Scientist: The target is phenylphosphate carboxylase subunit delta, from the PVC group: MRLSIKKRAARVEVVVFDVDGVLTRGDIVYGPGGEWKVFNVHDGHGFKLAVRGGLKLALITGRTSESVVRRARELEVDVLMDGVKRKNLAIRELCKKMSVKPESVCFVGDDVVDLPAMAAVGFPVAVANAVEEVRDQAAWITTRRGGEGAAREVIELILKSKGLWANVLKRYVGGFDEE

The starting nanobody, numbered sequentially along its chain, is: QVQLVESGGGLVQAGGSLRLSCAASGRTGSLGFMGWFRQAQGKEREFVATIRLRSGTTYYTNSVKGRFTISRDDATNTVYLQMNSLKPEDTAIYYCAADPSDFIWLRLYSVEPDYWGQGTQVTVSS

Co-folded model of the target and the binder:
């Protein structure tokens, strides 16, 4: 029997997200100051919950954008890997720098350029809008689409699988306990 | 294997300018970027500016964009940080950093550049 999704998610120490099509709907808007991107607020709060839960966060993108850097800083992302041509090599270097094994890395992708990174990690995830080749290689496929809560969904799965979800929620319910 | 030496720090009045230098020696050919980080008293070290050594592409944190300029001299393996329109908030120890990878390191926990200088103090008086 294959390793369960819960066991794969529970081993995760670092979550790596592609940007376009994962944190966004995949639209590119050109405007004053360059590329504009639309990010999802539930994903944003998910990132803060991940940090509170002790997860490391990284973003990978083949593009460069001021909006991505701004977003990564707002969300306390540890590393932004932009302008990346070979995502599997970027994952390998990230693992070396963070002193983590690939088995403890989750990568979330949507398109064929993500296939090398997905092959390099222990928990490859596809967003609902991912192309067929990426969904076929994923250990898990989100129910929500990129830019529409998919990243939040992945973070929730990981925190729940590690037994940390109740703890990161405590500040919102513990002072006014409804249980 | 790579040594970084900063210079150019000092005391300056608000609105003034300083130019920091960072000379790299040793196995500099393997470096992917060089850059500057700073640490104010009582705060975490933060990213200021980087230059990608292969492409020359530069990147800045928002609070210094338009005021600071990073540049390099390939002949001497030296990068510079020209700091204009300085504010008291720019007061910090400025560290030169370098790494073989071409990443943007946004937080300095277990993921930081391989090589660091000793730092140089910049103090901006009001």
């Amino acid at each position: 029997m294959r390793l369960s999704i819960k066991k794969r998610a529970a081993r995760v120490e670092v979550v790596v997200f592609d940007v376009d099509g994962v944190l966004t709907r995949g639209d590119i808007v050109y405007g004053p100051g360059g590329e504009w991107k639309v990010f999802n607020v539930h994903d944003g709060h998910g990132f803060k919950l991940a940090v509170r839960g002790g997860l490391k966060l990284a973003l990978i993108t083949g593009r460069t954008s001021e909006s991505v850097v701004r977003r990564a800083r707002e969300l306390e992302v540890d590393v932004l890997m932009d302008g990346v041509k070979r995502k599997n090599l970027a994952i390998r270097e990230l693992c070396k720098k963070m002193s983590v094994k690939p088995e403890s890395v989750c990568f979330v992708g949507d398109d064929v350029v993500d296939l090398p990174a997905m092959a390099a990690v222990g928990f490859p995830v596809a967003v609902a809008n991912a192309v067929e080749e990426v969904r076929d290689q994923a250990a898990w496929i989100t129910t929500r689409r990129g830019g529409e809560g998919a990243a939040r969904e992945v973070i929730e799965l990981i925190l729940k699988s590690k037994g940390l979800w109740a703890n990161v929620l405590k500040r919102y319910v513990g002072g006014f306990d409804e249980e | 294997q790579v040594q970084l030496v900063e210079s150019g720090g000092g005391l300056v009045q608000a609105g003034g300018s300083l130019r920091l230098s960072c000379a790299a020696s040793g196995r500099t050919g393997s470096l992917g970027f060089m850059g500057w980080f700073r640490q104010a008293q009582g705060k975490e070290r933060e990213f200021v500016a980087t230059i990608r050594l292969r492409s020359g592409t530069t990147y800045y944190t928002n609070s210094v964009k338009g005021r600071f300029t990073i540049s390099r001299d390939d002949a001497t393996n030296t990068v510079y940080l020209q700091m204009n329109s300085l504010k008291p908030e720019d007061t910090a120890i400025y560290y030169c950093a370098a790494d073989p990878s071409d990443f943007i390191w946004l937080r300095l926990y277990s993921v930081e550049p391989d090589y660091w200088g000793q730092g140089t103090q910049v103090t901006v008086s009001s």

Colleague: Every structure and outcome here is predicted rather than measured.

Scientist: What do the binder substitutions R52H in CDR2, and D99W and V111H in CDR3, do?

Colleague: The starting design, our baseline, has no reliable pose, so the old residues' contacts are unknown. The variant scores below it in silico. It has no reliable pose either, leaving the cause open.

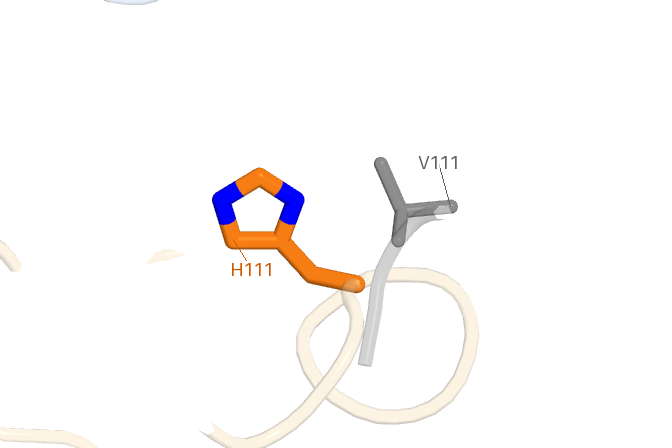
Binder substitution V111H, with the old binder overlaid on the new pose; close-ups show old side chains gray, new ones orange and any target residues blue. The close-ups each come from a single predicted structure, whose polar contacts are dashed; only those that persist from model to model count as bonds in the text.

Scientist: What about D114Y in CDR3?

Colleague: Asp114 has no known partner, and the substitution is predicted to be tolerated, with no real gain. The pose remains uncertain and the baseline stays.

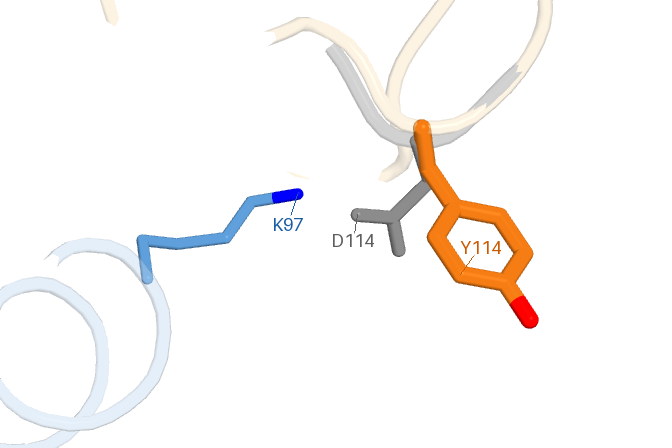
Binder substitution D114Y with target Lys97.

Scientist: And D99G alone?

Colleague: Asp99's contacts are likewise unknown. Glycine is predicted to weaken binding. It may make the loop too flexible, but there is no dependable pose to confirm that.

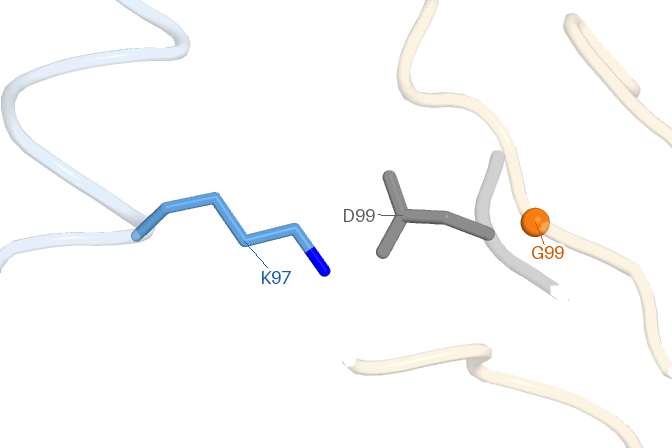
Binder substitution D99G with target Lys97.

Scientist: How do S101T, F103P and L106D fare together?

Colleague: These CDR3 residues cannot be placed against the target, and the combination underperforms in silico. The variant's placement is also unresolved, and no single substitution can be blamed.

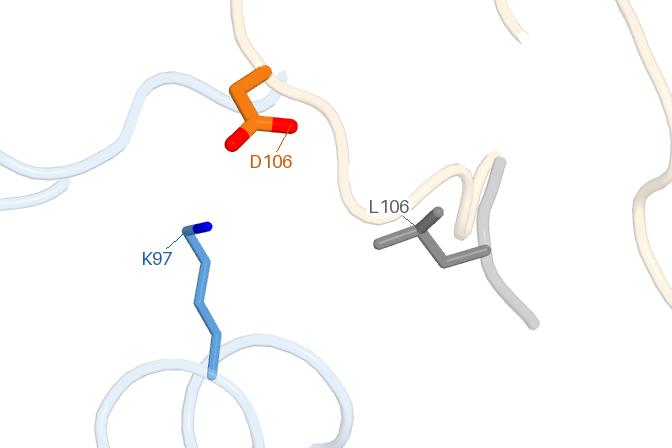
Binder substitution L106D with target Lys97, the old binder overlaid on the new pose.

Scientist: What about Y59K in CDR2, with D99S and W105F in CDR3?

Colleague: Again the original contacts are unknown. This step is predicted to be damaging, with no trustworthy pose to explain why.

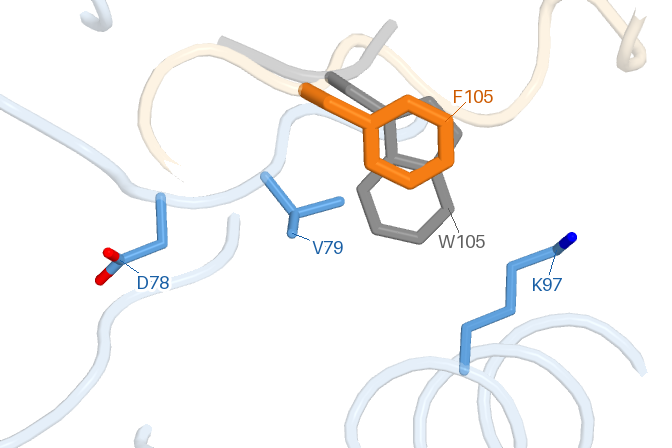
Binder substitution W105F with target Asp78, Val79 and Lys97.

Scientist: And L31I in CDR1 with E112Y in CDR3?

Colleague: Neither old residue has assignable contacts. The pair outperforms the start in silico and becomes the baseline. A credible pose now appears, in which binder Tyr112 grazes target Lys97 and binder Ile31 makes no lasting contact. Tyrosine may suit the lysine's hydrocarbon stem, but either substitution could be responsible.

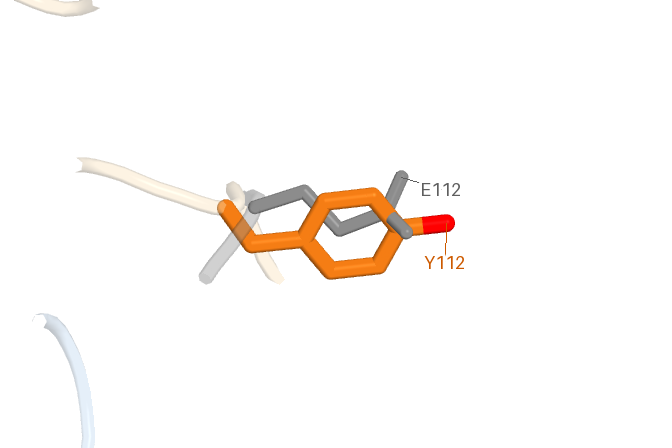
Binder substitution E112Y, with the old binder overlaid on the new pose.

Scientist: From there, what do R52K, Y59W and I104Y do?

Colleague: Binder Arg52 forms a salt bridge with target Asp82, and Tyr59 brushes target Arg73. Binder Ile104 rests against target Leu80, their backbones hydrogen-bonded. The variant is expected to be a much weaker binder. The pose becomes uncertain again, perhaps because lysine cannot reproduce arginine's geometry or the larger rings fit poorly.

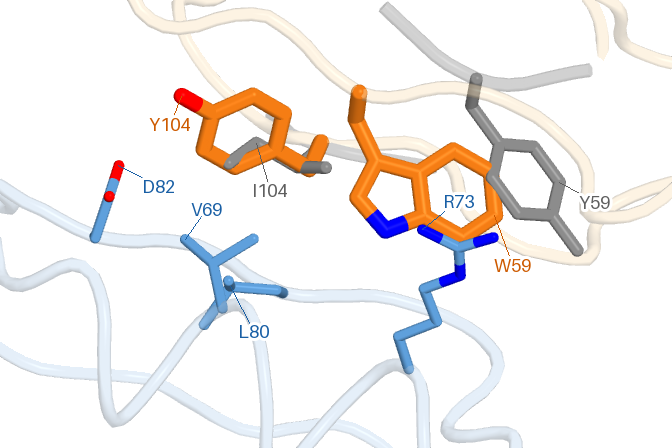
Binder substitutions I104Y and Y59W with target Val69, Arg73, Leu80 and Asp82.

Scientist: What about P113F in CDR3?

Colleague: Pro113 has no persistent target contact. The substitution is predicted to be advantageous and is kept. Phe113 has none either, but binder Tyr112 now settles against target Lys97, and binder Asp99 no longer sits near the like-charged target Glu93. Binder Arg107 loses a backbone hydrogen bond to target Asp78. Better packing and less repulsion may outweigh that loss.

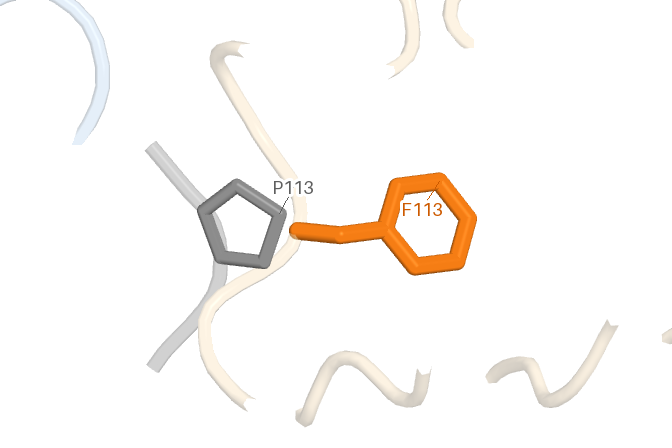
Binder substitution P113F.

Scientist: And F103I?

Colleague: Phe103 nestles among target Val79, Met81, Ala90, Glu93 and Leu94, where a strand meets a helix. Isoleucine scores far below the baseline in silico. It reaches only target Met81 and Glu93, suggesting that this largely hydrophobic pocket needs the ring's size and shape as well as its greasiness.

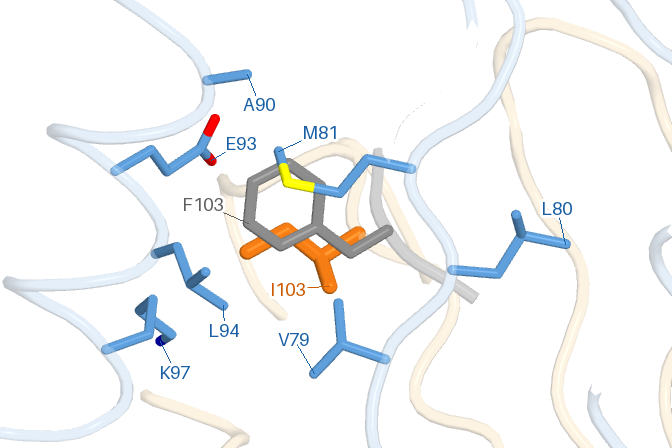
Binder substitution F103I with target Val79, Met81, Ala90, Glu93 and Leu94.

Scientist: What does R52P do?

Colleague: Arg52 pairs with target Asp82, and replacing it is predicted to weaken binding greatly. Proline makes no stable contact, and binder Tyr112 also loses its packing against target Lys97. The missing salt bridge probably matters, though proline may distort CDR2 too.

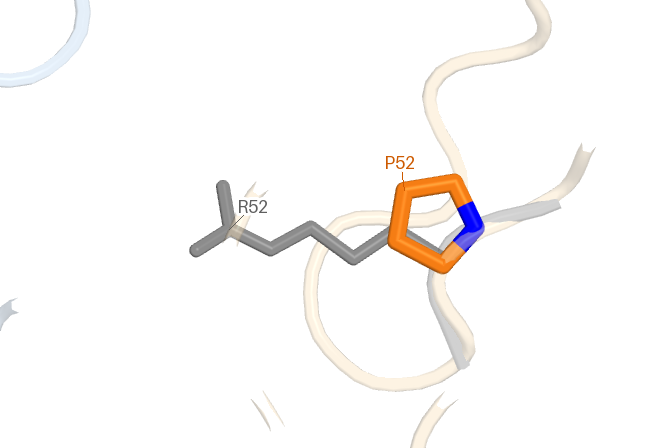
Binder substitution R52P, with the old binder overlaid on the new pose.

Scientist: How about F103S, L106G and D114Y?

Colleague: Phe103 fills its pocket, and Asp114 forms a salt bridge with target Lys97. Binder Leu106 lies against target Ala72, Arg73 and Val77, with a backbone hydrogen bond to target Asp78. The step is predicted to be severely damaging. No convincing pose remains, plausibly because serine and glycine strip away hydrophobic anchors, although the lost charge could contribute.

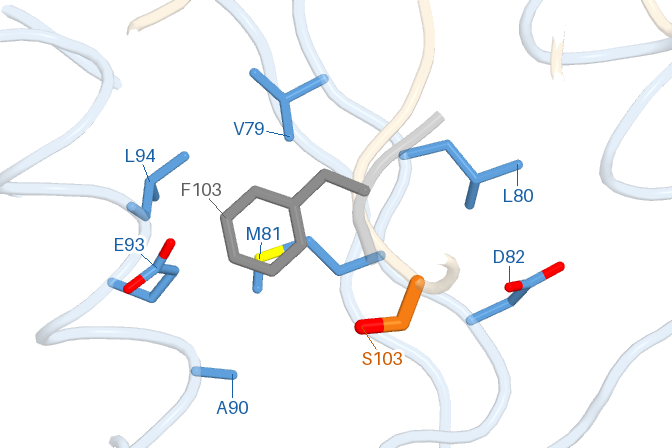
Binder substitution F103S with target Val79, Met81, Ala90, Glu93 and Leu94.

Scientist: And Y109P in CDR3?

Colleague: Tyr109 makes no consistent target contact. Proline is predicted to strengthen binding greatly and joins the baseline. It also stays clear of the target, while binder Trp105 stops touching target Met98. The contacts don't explain the gain; proline might stiffen the loop in a suitable shape.

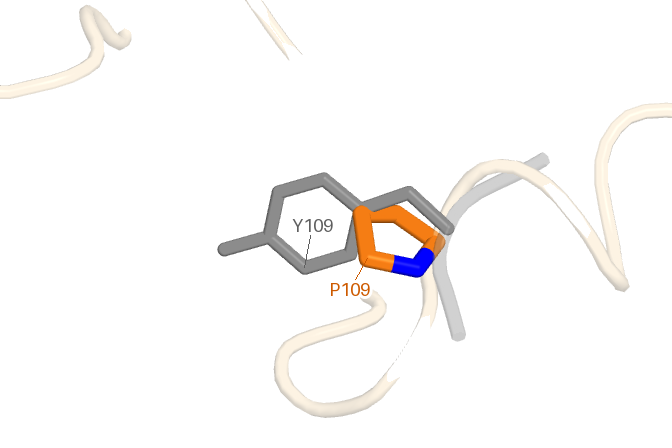
Binder substitution Y109P.

Scientist: What happens with R107L, Y112A and D114E?

Colleague: Arg107 lies against target Glu76 and Asp78, forming a salt bridge with the latter. Binder Tyr112 leans on target Lys97 and Met98, with a backbone hydrogen bond to that lysine, which also pairs with binder Asp114. The variant underperforms badly in silico.

Leu107 touches target Glu76, Val77 and Asp78 but offers no charge, Ala112 keeps only the hydrogen bond, and Glu114 has no lasting partner. Binder Trp105 regains target Met98. Lost salt bridges and aromatic packing probably share the blame.

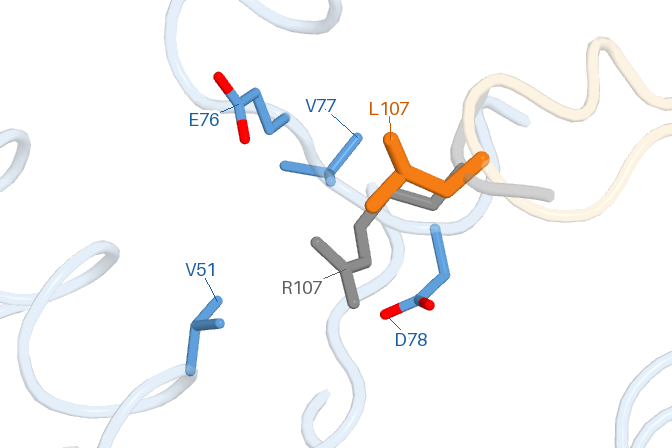
Binder substitution R107L with target Val51, Glu76, Val77 and Asp78.

Scientist: And P100D with Y112P, both in CDR3?

Colleague: Pro100 just skims target Glu93, while Tyr112 covers target Lys97 and Met98. This design is expected to be a far weaker binder. Asp100 makes no regular contact. Pro112 keeps the hydrogen bond and packing with the lysine but loses the methionine, which binder Trp105 touches instead. Losing the ring may hurt, as may adding an acid near target Glu93.

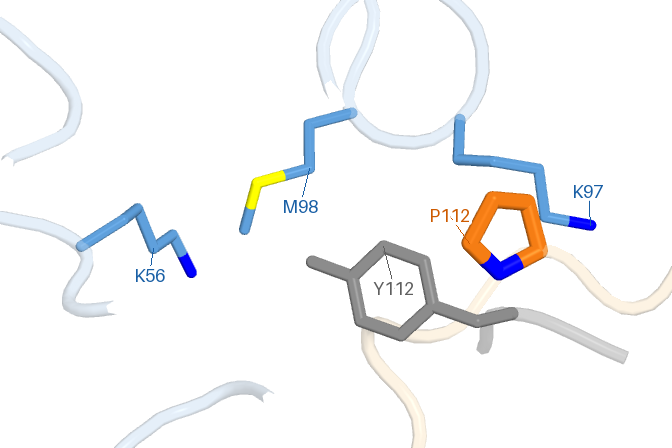
Binder substitution Y112P with target Lys56, Lys97 and Met98.

Scientist: What about S55T in CDR2, with S101T and L108N in CDR3?

Colleague: Ser101 lightly touches target Glu93 and Lys97; Ser55 and Leu108 have no sustained contacts. The combination scores above the baseline in silico and is carried forward. Thr101 now sits firmly against those target residues, and binder Arg107 recovers its backbone hydrogen bond with target Asp78. Binder Thr55 and Asn108 remain off the interface. Thr101's extra methyl may improve packing, but it is never tested alone and also appears in an earlier losing combination.

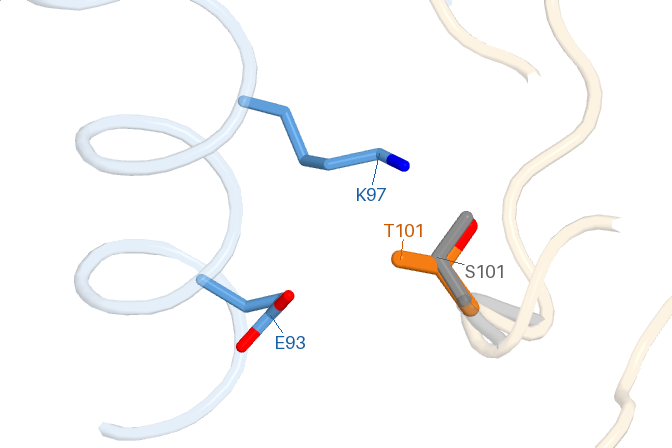
Binder substitution S101T with target Glu93 and Lys97.

Scientist: Which design is best overall?

Colleague: The one carrying L31I, S55T, S101T, L108N, Y109P, E112Y and P113F. It has a confidently modelled interface and is expected to be a much stronger binder than the start: QVQLVESGGGLVQAGGSLRLSCAASGRTGSIGFMGWFRQAQGKEREFVATIRLRTGTTYYTNSVKGRFTISRDDATNTVYLQMNSLKPEDTAIYYCAADPTDFIWLRNPSVYFDYWGQGTQVTVSS

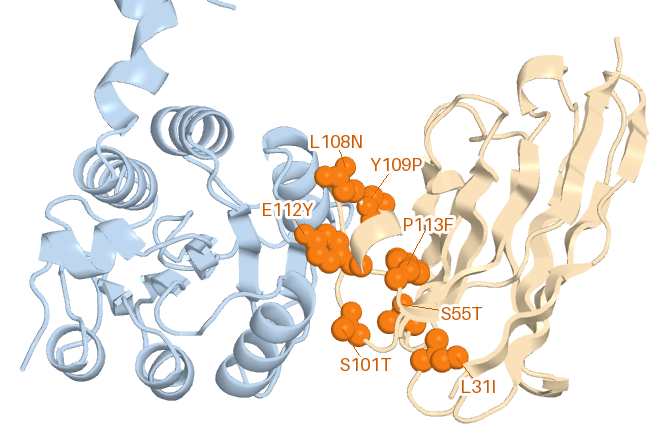
The final complex, target pale blue and binder pale orange, with side chains that differ from the start as orange spheres.

Scientist: So what does this target want from a binder?

Colleague: The predictions favor a CDR3 running along the target's strand, with binder Ile104 making a backbone hydrogen bond to target Leu80, and binder Leu106 and Arg107 doing so to target Asp78. They favor large hydrophobic side chains on the binder: Phe103 in the pocket, followed by Ile104, Trp105 and Leu106. Binder Thr101 and Tyr112 cover the target helix around Lys97.

Complementary charges surround that core: binder Arg52 with target Asp82, binder Arg107 with target Asp78, and binder Asp99 and Asp114 with target Lys97. Binder Pro109 and Phe113 are favored too, possibly for shaping the loop. The predictions argue against shrinking Phe103, giving up those salt bridges or removing Tyr112's ring, though much of that evidence comes from combined substitutions.